# Designing a nanobody against an acyl carrier protein

An arginine on a target helix reaches out to a binder aspartate and forms a salt bridge. The target is an acyl carrier protein from Myxococcota, and the binder is a nanobody, numbered sequentially rather than by an antibody scheme. All structures and binding effects here are computed, not measured in a laboratory.

Target sequence: MSIADQVMQIIAEHLEKDVEELNPDALFVQDMGADSLDLSELVIAFEQTFNIRVPPEHAAQIRSPRSAIEYIEARASGAPGKTA

Starting nanobody: DVQLVESGGGLVQPGGSLRLSCAASGRTVSTYDMGWFRQAPGKAREFVVAIYPSGGTFDAVSLEGRFTISRDNAKNTVYLQINSLRPEDTAVYYCASPADPRIGLGSDGGDAAYWGQGTLVTVSS

Folding the sequences together gives this model.
């Protein structure tokens, strides 16, 4: 299961949306109705699933499913276990 | 071993400009969050600006646009361009980075594992 697939599934589950109908470019707050608690819970779920640490100041980069995927792929693909 | 070495500090006049360098060894600057912090005499260390692996940036004093971070991956070096210098910019400037690519560098600096020795910027009054 790709990082992108996992991110979409997490978003769908937390925001109670149908994963098959998620628009990757939809904005969590403006388009999907997420509030600040929803966003915090999503970030925690991402941190736990992908073993990353997301400071609160980075929340502005995680506005949509696509931006979440991009953020996570840049950091999870650099995980410590990738050294030769 | 990871080392971060700042340089480029000095004495400048108000309104002047300065470019600081942070040369990294033991890690690739494009893979980690890299950031600049500063500490004025008698004050707490404060966040200035960070650059992410993607190339995106986040700056704490961005309301005026005077601080710009960049990097040169071929030289494994991060830069801080400081424009329109003011006496309140007088501080020791530190380059910092987390231990792990998965760790985002936040504004409080608690996520930074590696710090340089600092370079002093003095803006004359």
């Amino acid at each position: 299961m790709s990082i992108a697939d996992q991110v979409m599934q997490i978003i769908a589950e937390h925001l109670e949306k149908d994963v098959e109908e998620l628009n990757p470019d939809a904005l969590f707050v403006q388009d999907m109705g997420a509030d600040s608690l929803d966003l915090s819970e999503l970030v925690i779920a991402f941190e736990q699933t992908f073993n990353i640490r997301v400071p609160p100041e980075h929340a502005a980069q995680i506005r949509s499913p696509r931006s979440a995927i991009e953020y996570i792929e840049a950091r999870a693909s650099g995980a410590p276990g990738k050294t030769a | 071993d990871v080392q971060l070495v700042e340089s480029g500090g000095g004495l400048v006049q108000p309104g002047g400009s300065l470019r600081l360098s942070c040369a990294a060894s033991g890690r690739t600057v494009s893979t980690y969050d890299m950031g600049w912090f500063r500490q004025a005499p008698g004050k707490a260390r404060e966040f200035v600006v960070a650059i992410y692996p993607s190339g995106g940036t986040f700056d704490a004093v961005s309301l005026e646009g005077r601080f710009t971070i960049s990097r040169d991956n071929a030289k494994n070096t991060v830069y801080l361009q400081i424009n329109s210098l003011r006496p309140e910019d007088t501080a020791v400037y530190y380059c910092a980075s987390p231990a792990d690519p998965r760790i985002g560098l936040g504004s409080d600096g608690g996520d930074a594992a590696y710090w340089g020795q600092g370079t002093l910027v003095t803006v004359s009054s």

That salt bridge joins target R75 to binder D33 in CDR1. In CDR2, Y52 and F58 lie against the target helix carrying E57, H58 and Q61, while CDR3 runs along the target's N51–R53 loop. Each trial makes substitutions in the running best, initially this nanobody, and is compared with it.

## CDR3 and the target loop

Trial 1. Would the variant with D to G at position 33, G to N at 104, L to M at 105 and G to Y at 106 be a stronger or a weaker candidate?

Prediction: Weaker, it seems. No reliable pose emerges. Glycine cannot keep the salt bridge to target R75, and asparagine may disturb the backbone hydrogen bond between binder G104 and target R53.

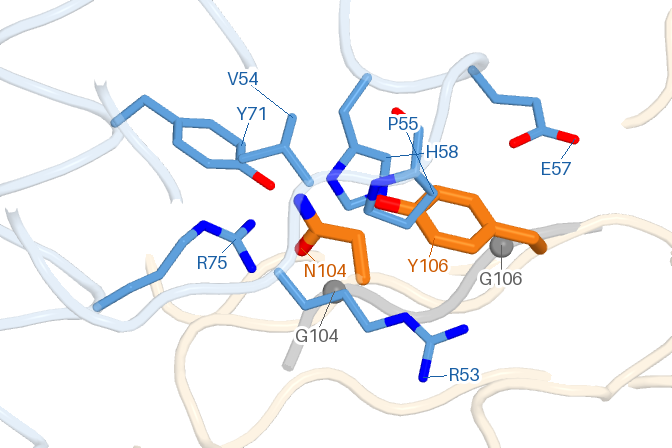
Substitutions at 104 and 106, overlaid on the earlier pose near target R53, P55 and E57, with old side chains gray, new ones orange and target residues blue. Dashes in these pictures mark polar contacts in a single prediction; the text counts only contacts that most of the models share.

Trial 2. Up, down or flat: how do P to T at position 101, R to M at 102, S to V at 107 and D to E at 111 affect binding?

Prediction: Down. The binder's placement becomes uncertain. Valine lacks the hydroxyl that S107 offers target E57, and the longer glutamate may misalign D111's salt bridge with target R53.

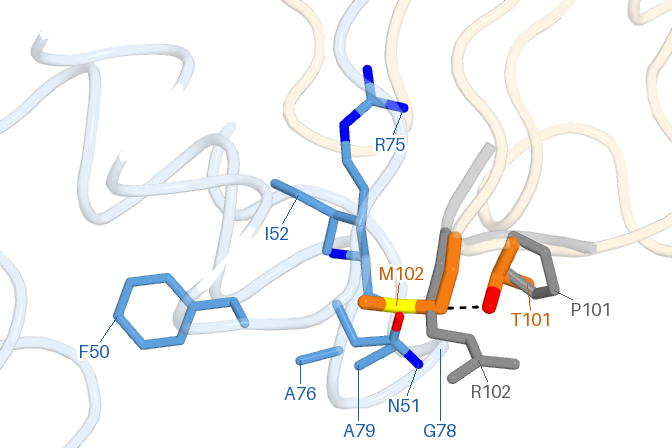
Threonine 101 and methionine 102 near target N51, I52 and R75.

Trial 3. Do Y to F at position 52, P to A at 53, R to S at 102 and G to M at 106 weaken the binder?

Prediction: Yes, a weaker binder, with no trustworthy pose. Binder R102 rests against target N51, I52 and A79, which serine is probably too short to cover, though any of the substitutions could contribute.

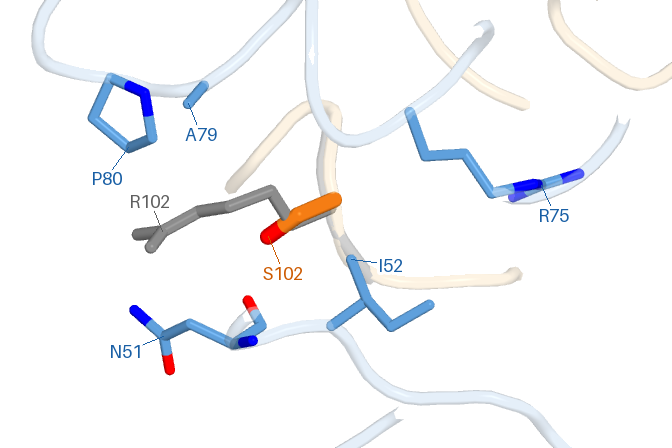
R to S at 102, overlaid on the earlier pose beside target N51, I52 and A79.

## The surface around the target histidine

Trial 4. Do Y to L at position 52, P to E at 101, L to I at 105 and S to Y at 107 improve affinity?

Prediction: Yes, affinity improves, and this becomes the running best. Binder L52 keeps target H58 and trades Q61 for Y71, whose ring may suit a nonpolar neighbour. E101 leans on target R75, which proline only grazed, and I105 retains the backbone hydrogen bond to target H58. Y107 keeps its packing and backbone bond with target E57 but loses serine's side-chain bond, while R102 leaves target N51. No substitution can be credited alone.

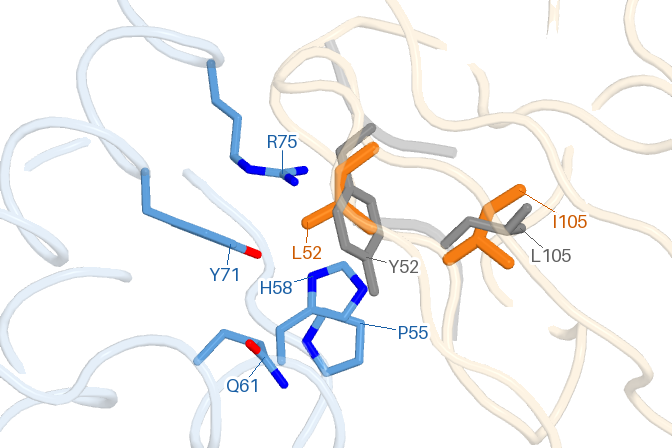
Leucine 52 and isoleucine 105 near target H58, Q61 and Y71.

Trial 5. Rate D to T at position 33, L to A at 52, F to T at 58 and G to L at 104: helps, hurts or neutral?

Prediction: Hurts badly, leaving no dependable pose. The charge facing target R75 disappears, smaller side chains probably cover target E57 and H58 less well, and leucine may crowd the backbone contact with target R53.

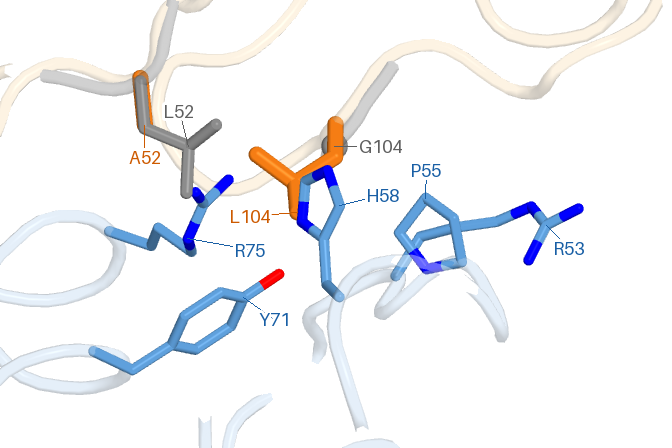
Alanine 52 and leucine 104, overlaid on the earlier pose near target R53, H58 and Y71.

Trial 6. Would L to R at position 52, E to P at 101, I to L at 105 and Y to S at 107 leave binding unaffected?

Prediction: No, binding would drop sharply, and the pose is unresolved. Three substitutions restore starting residues. The newcomer, R52, puts a long, charged chain where leucine meets target H58 and Y71, plausibly a poor fit.

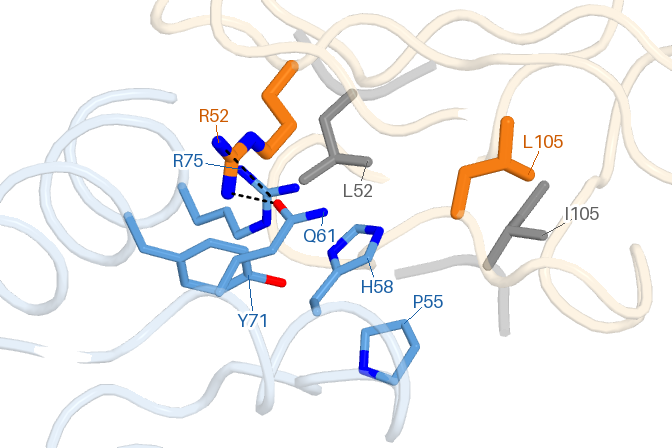
Arginine 52 and leucine 105 near target H58, Y71 and R75.

## CDR2 and its neighbours

Trial 7. Would G to K at position 56 make a stronger or a weaker candidate?

Prediction: Much weaker, it seems. Binder G56 has no lasting target contact, yet the lysine variant has no convincing pose. The contacts do not explain this.

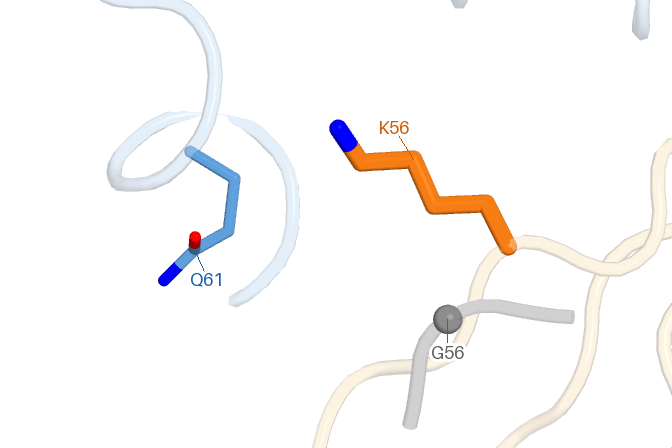
G to K at 56 beside target Q61.

Trial 8. Up, down or flat: what happens to binding with F to W at position 58, E to D at 101, I to Y at 105 and G to A at 106?

Prediction: Far down, with no settled pose. Larger rings at binder 58 and 105 may overfill the space around target E57 and H58, and alanine adds bulk where glycine skims target P55.

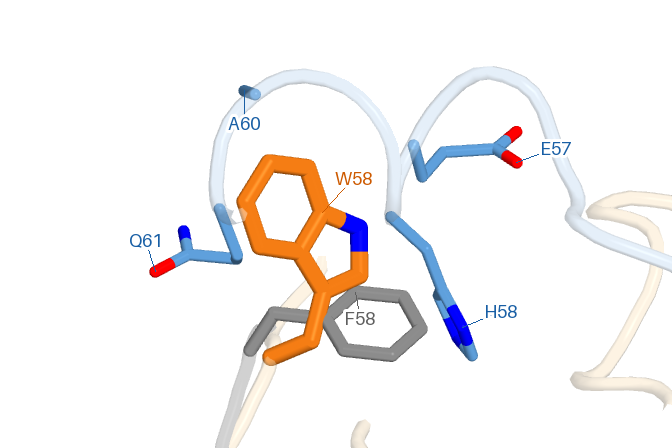
F to W at 58, overlaid on the earlier pose near target E57, H58 and Q61.

Trial 9. Do P to I at position 53, G to K at 56, E to P at 101 and D to S at 108 weaken the binder?

Prediction: Not weaker; stronger, in fact, and the new running best. Binder I53 lies against target R75, which proline only brushed, perhaps exploiting the arginine's hydrocarbon stem. K56 reaches target Q61, so a substitution unfavorable alone is tolerated in this company. P101 makes only glancing contact with target R75 and G78, position 108 stays off the interface, and Y107 loses its backbone bond to target E57.

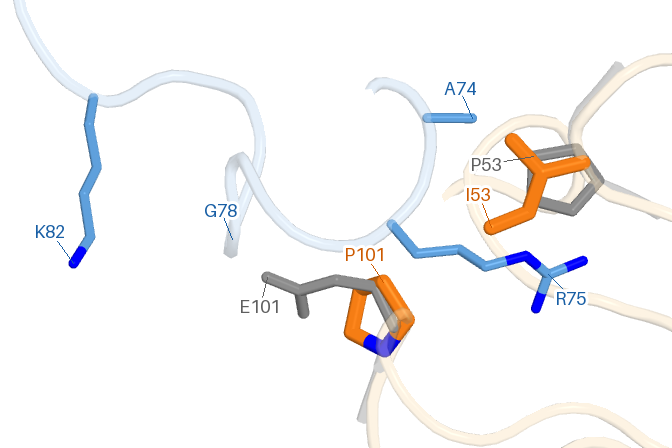
Isoleucine 53 and proline 101 near target A74, R75 and G78.

## Along CDR3

Trial 10. Do I to P at position 53, R to G at 102, G to S at 104 and Y to G at 107 improve affinity?

Prediction: No, affinity drops steeply, and no firm pose remains. Side chains resting on target R75, I52 and E57 shrink or vanish. Both binder residues that pair with target R53's backbone also change, possibly loosening that pairing.

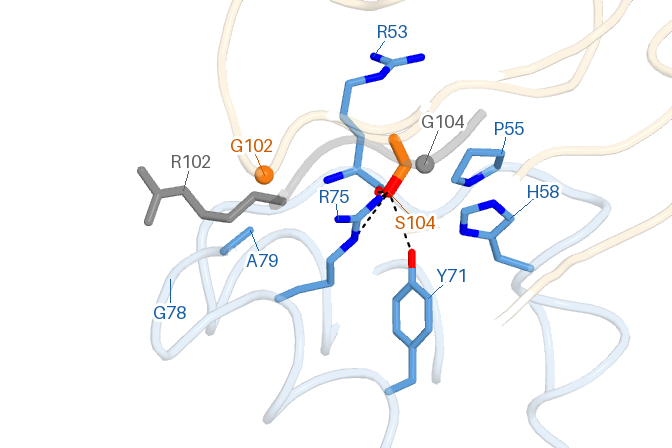
Glycine 102 and serine 104 near target R53, P55 and A79.

Trial 11. Rate D to E at position 33, I to L at 53, I to M at 103 and I to L at 105: helps, hurts or neutral?

Prediction: Hurts greatly, and the pose is in doubt. Each substitution preserves chemical character, so shape may matter: binder E33 is longer and L53 branches differently, both facing target R75.

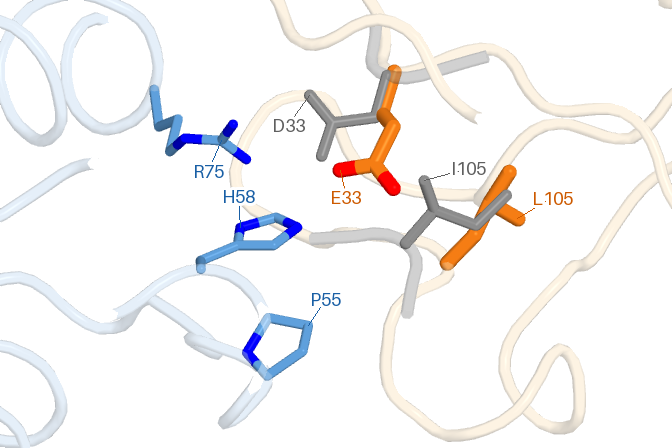
Glutamate 33 and leucine 105, overlaid on the earlier pose near target H58 and R75.

Trial 12. Would G to N at position 106 leave binding unaffected?

Prediction: No, binding would fall a long way, with no credible pose. Binder G106 only skims target P55 and E57. There may be no room for a side chain, or the loop may need glycine's flexibility. Either fits the losses in trials with tyrosine, methionine and alanine here.

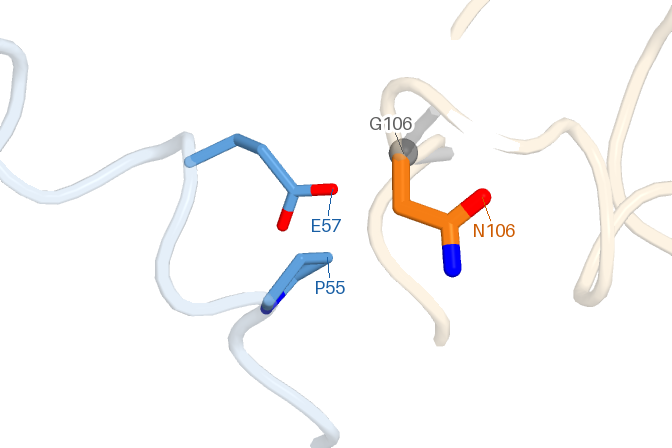
G to N at 106 beside target P55 and E57.

Trial 13. Would D to S at position 100 make a stronger or a weaker candidate?

Prediction: Stronger, it seems, giving a new running best. Neither residue holds a contact with the target, but binder R102 gains packing against target A76. Removing the charge may let CDR3 settle differently, an indirect effect.

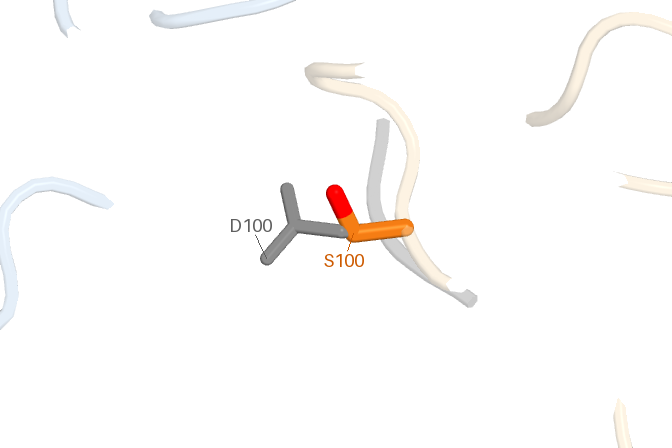
D to S at 100, with no target residue close enough to draw.

## Across the binding loops

Trial 14. Up, down or flat: how do L to V at position 52, F to Q at 58, I to P at 103 and I to V at 105 affect binding?

Prediction: Far down, without a reliable pose. Binder L52 and F58 give up nonpolar surface that covers target H58. Proline replaces an isoleucine resting on target R53 and may distort the backbone pairing on either side.

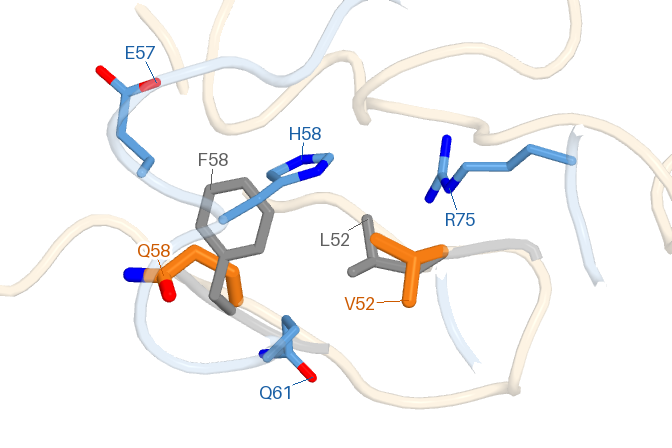
Valine 52 and glutamine 58, overlaid on the earlier pose near target E57, H58 and Q61.

Trial 15. Do T to D at position 31, I to L at 105, Y to S at 107 and G to D at 110 weaken the binder?

Prediction: Not weaker but stronger, so this becomes the running best. Where tyrosine only packs against target E57, binder S107 also hydrogen bonds to it through backbone and side chain, a plausible source of the gain. L105 keeps the backbone bond to target H58, and positions 31 and 110 have no steady target contact before or after. With trial 6's three reversions now all tolerated, R52 looks likelier to explain that loss.

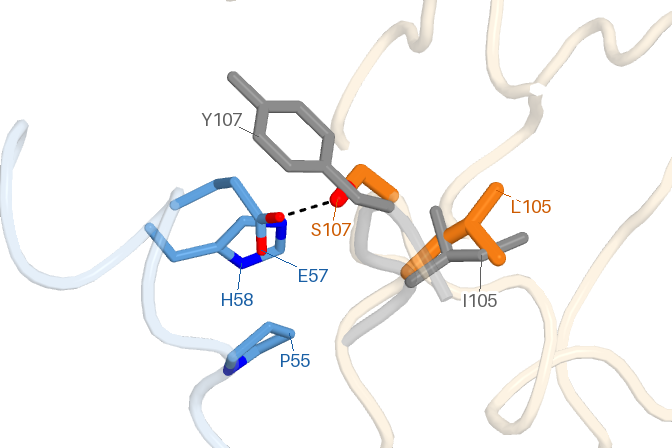
Leucine 105 and serine 107 near target P55, E57 and H58.

Trial 16. Do D to S at position 33, I to L at 53, I to T at 103 and G to V at 104 improve affinity?

Prediction: No, affinity drops heavily, and the placement is unclear. Serine removes the charge paired with target R75, leucine reshapes the packing against target A74 and R75, and valine may obstruct the backbone bond to target R53.

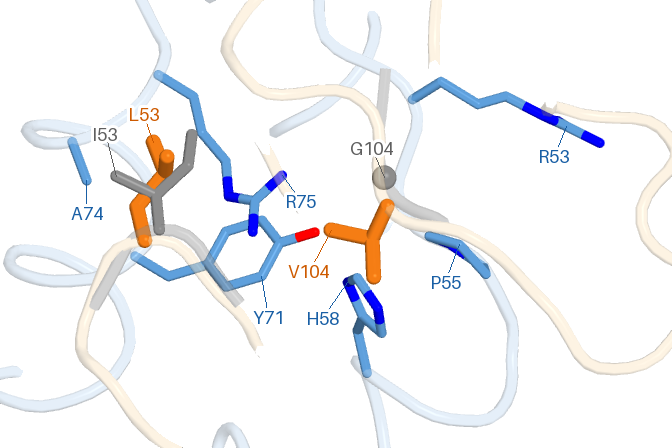
Leucine 53 and valine 104, overlaid on the earlier pose near target R53, A74 and R75.

## What this target wants

The overall best comes from trial 15, with a confidently modelled interface and far better predicted binding than the start. It carries forward D31, L52, I53, K56, S100, S108 and D110.

Final nanobody: DVQLVESGGGLVQPGGSLRLSCAASGRTVSDYDMGWFRQAPGKAREFVVAILISGKTFDAVSLEGRFTISRDNAKNTVYLQINSLRPEDTAVYYCASPASPRIGLGSSGDDAAYWGQGTLVTVSS

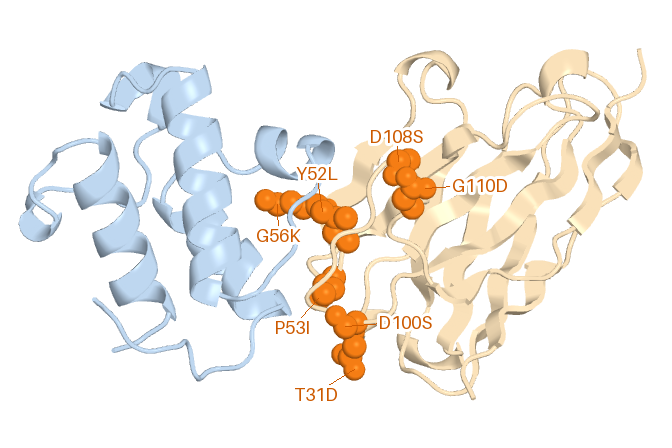
The whole final complex, with the target pale blue, the binder pale orange and side chains that differ from the start as orange spheres.

The predictions favor a short acid at binder 33 to pair with target R75, and isoleucine at 53 against target A74 and R75. Nonpolar L52 and aromatic F58 cover target H58, with F58 also meeting E57.

In CDR3, they favor backbone pairing with target R53 through R102 and G104, with R102 also engaging target N51 and I52. Leucine or isoleucine at 105 supports a backbone bond to target H58. Serine at 107 suits target E57, though tyrosine is tolerated, and serine is preferred to aspartate at 100.

They argue against side chains at binder 104 or 106, arginine at 52, and replacing D33, F58 or R102. Of these warnings, only asparagine at 106 is tested alone, and lysine at 56 shows how much an outcome can depend on the accompanying substitutions.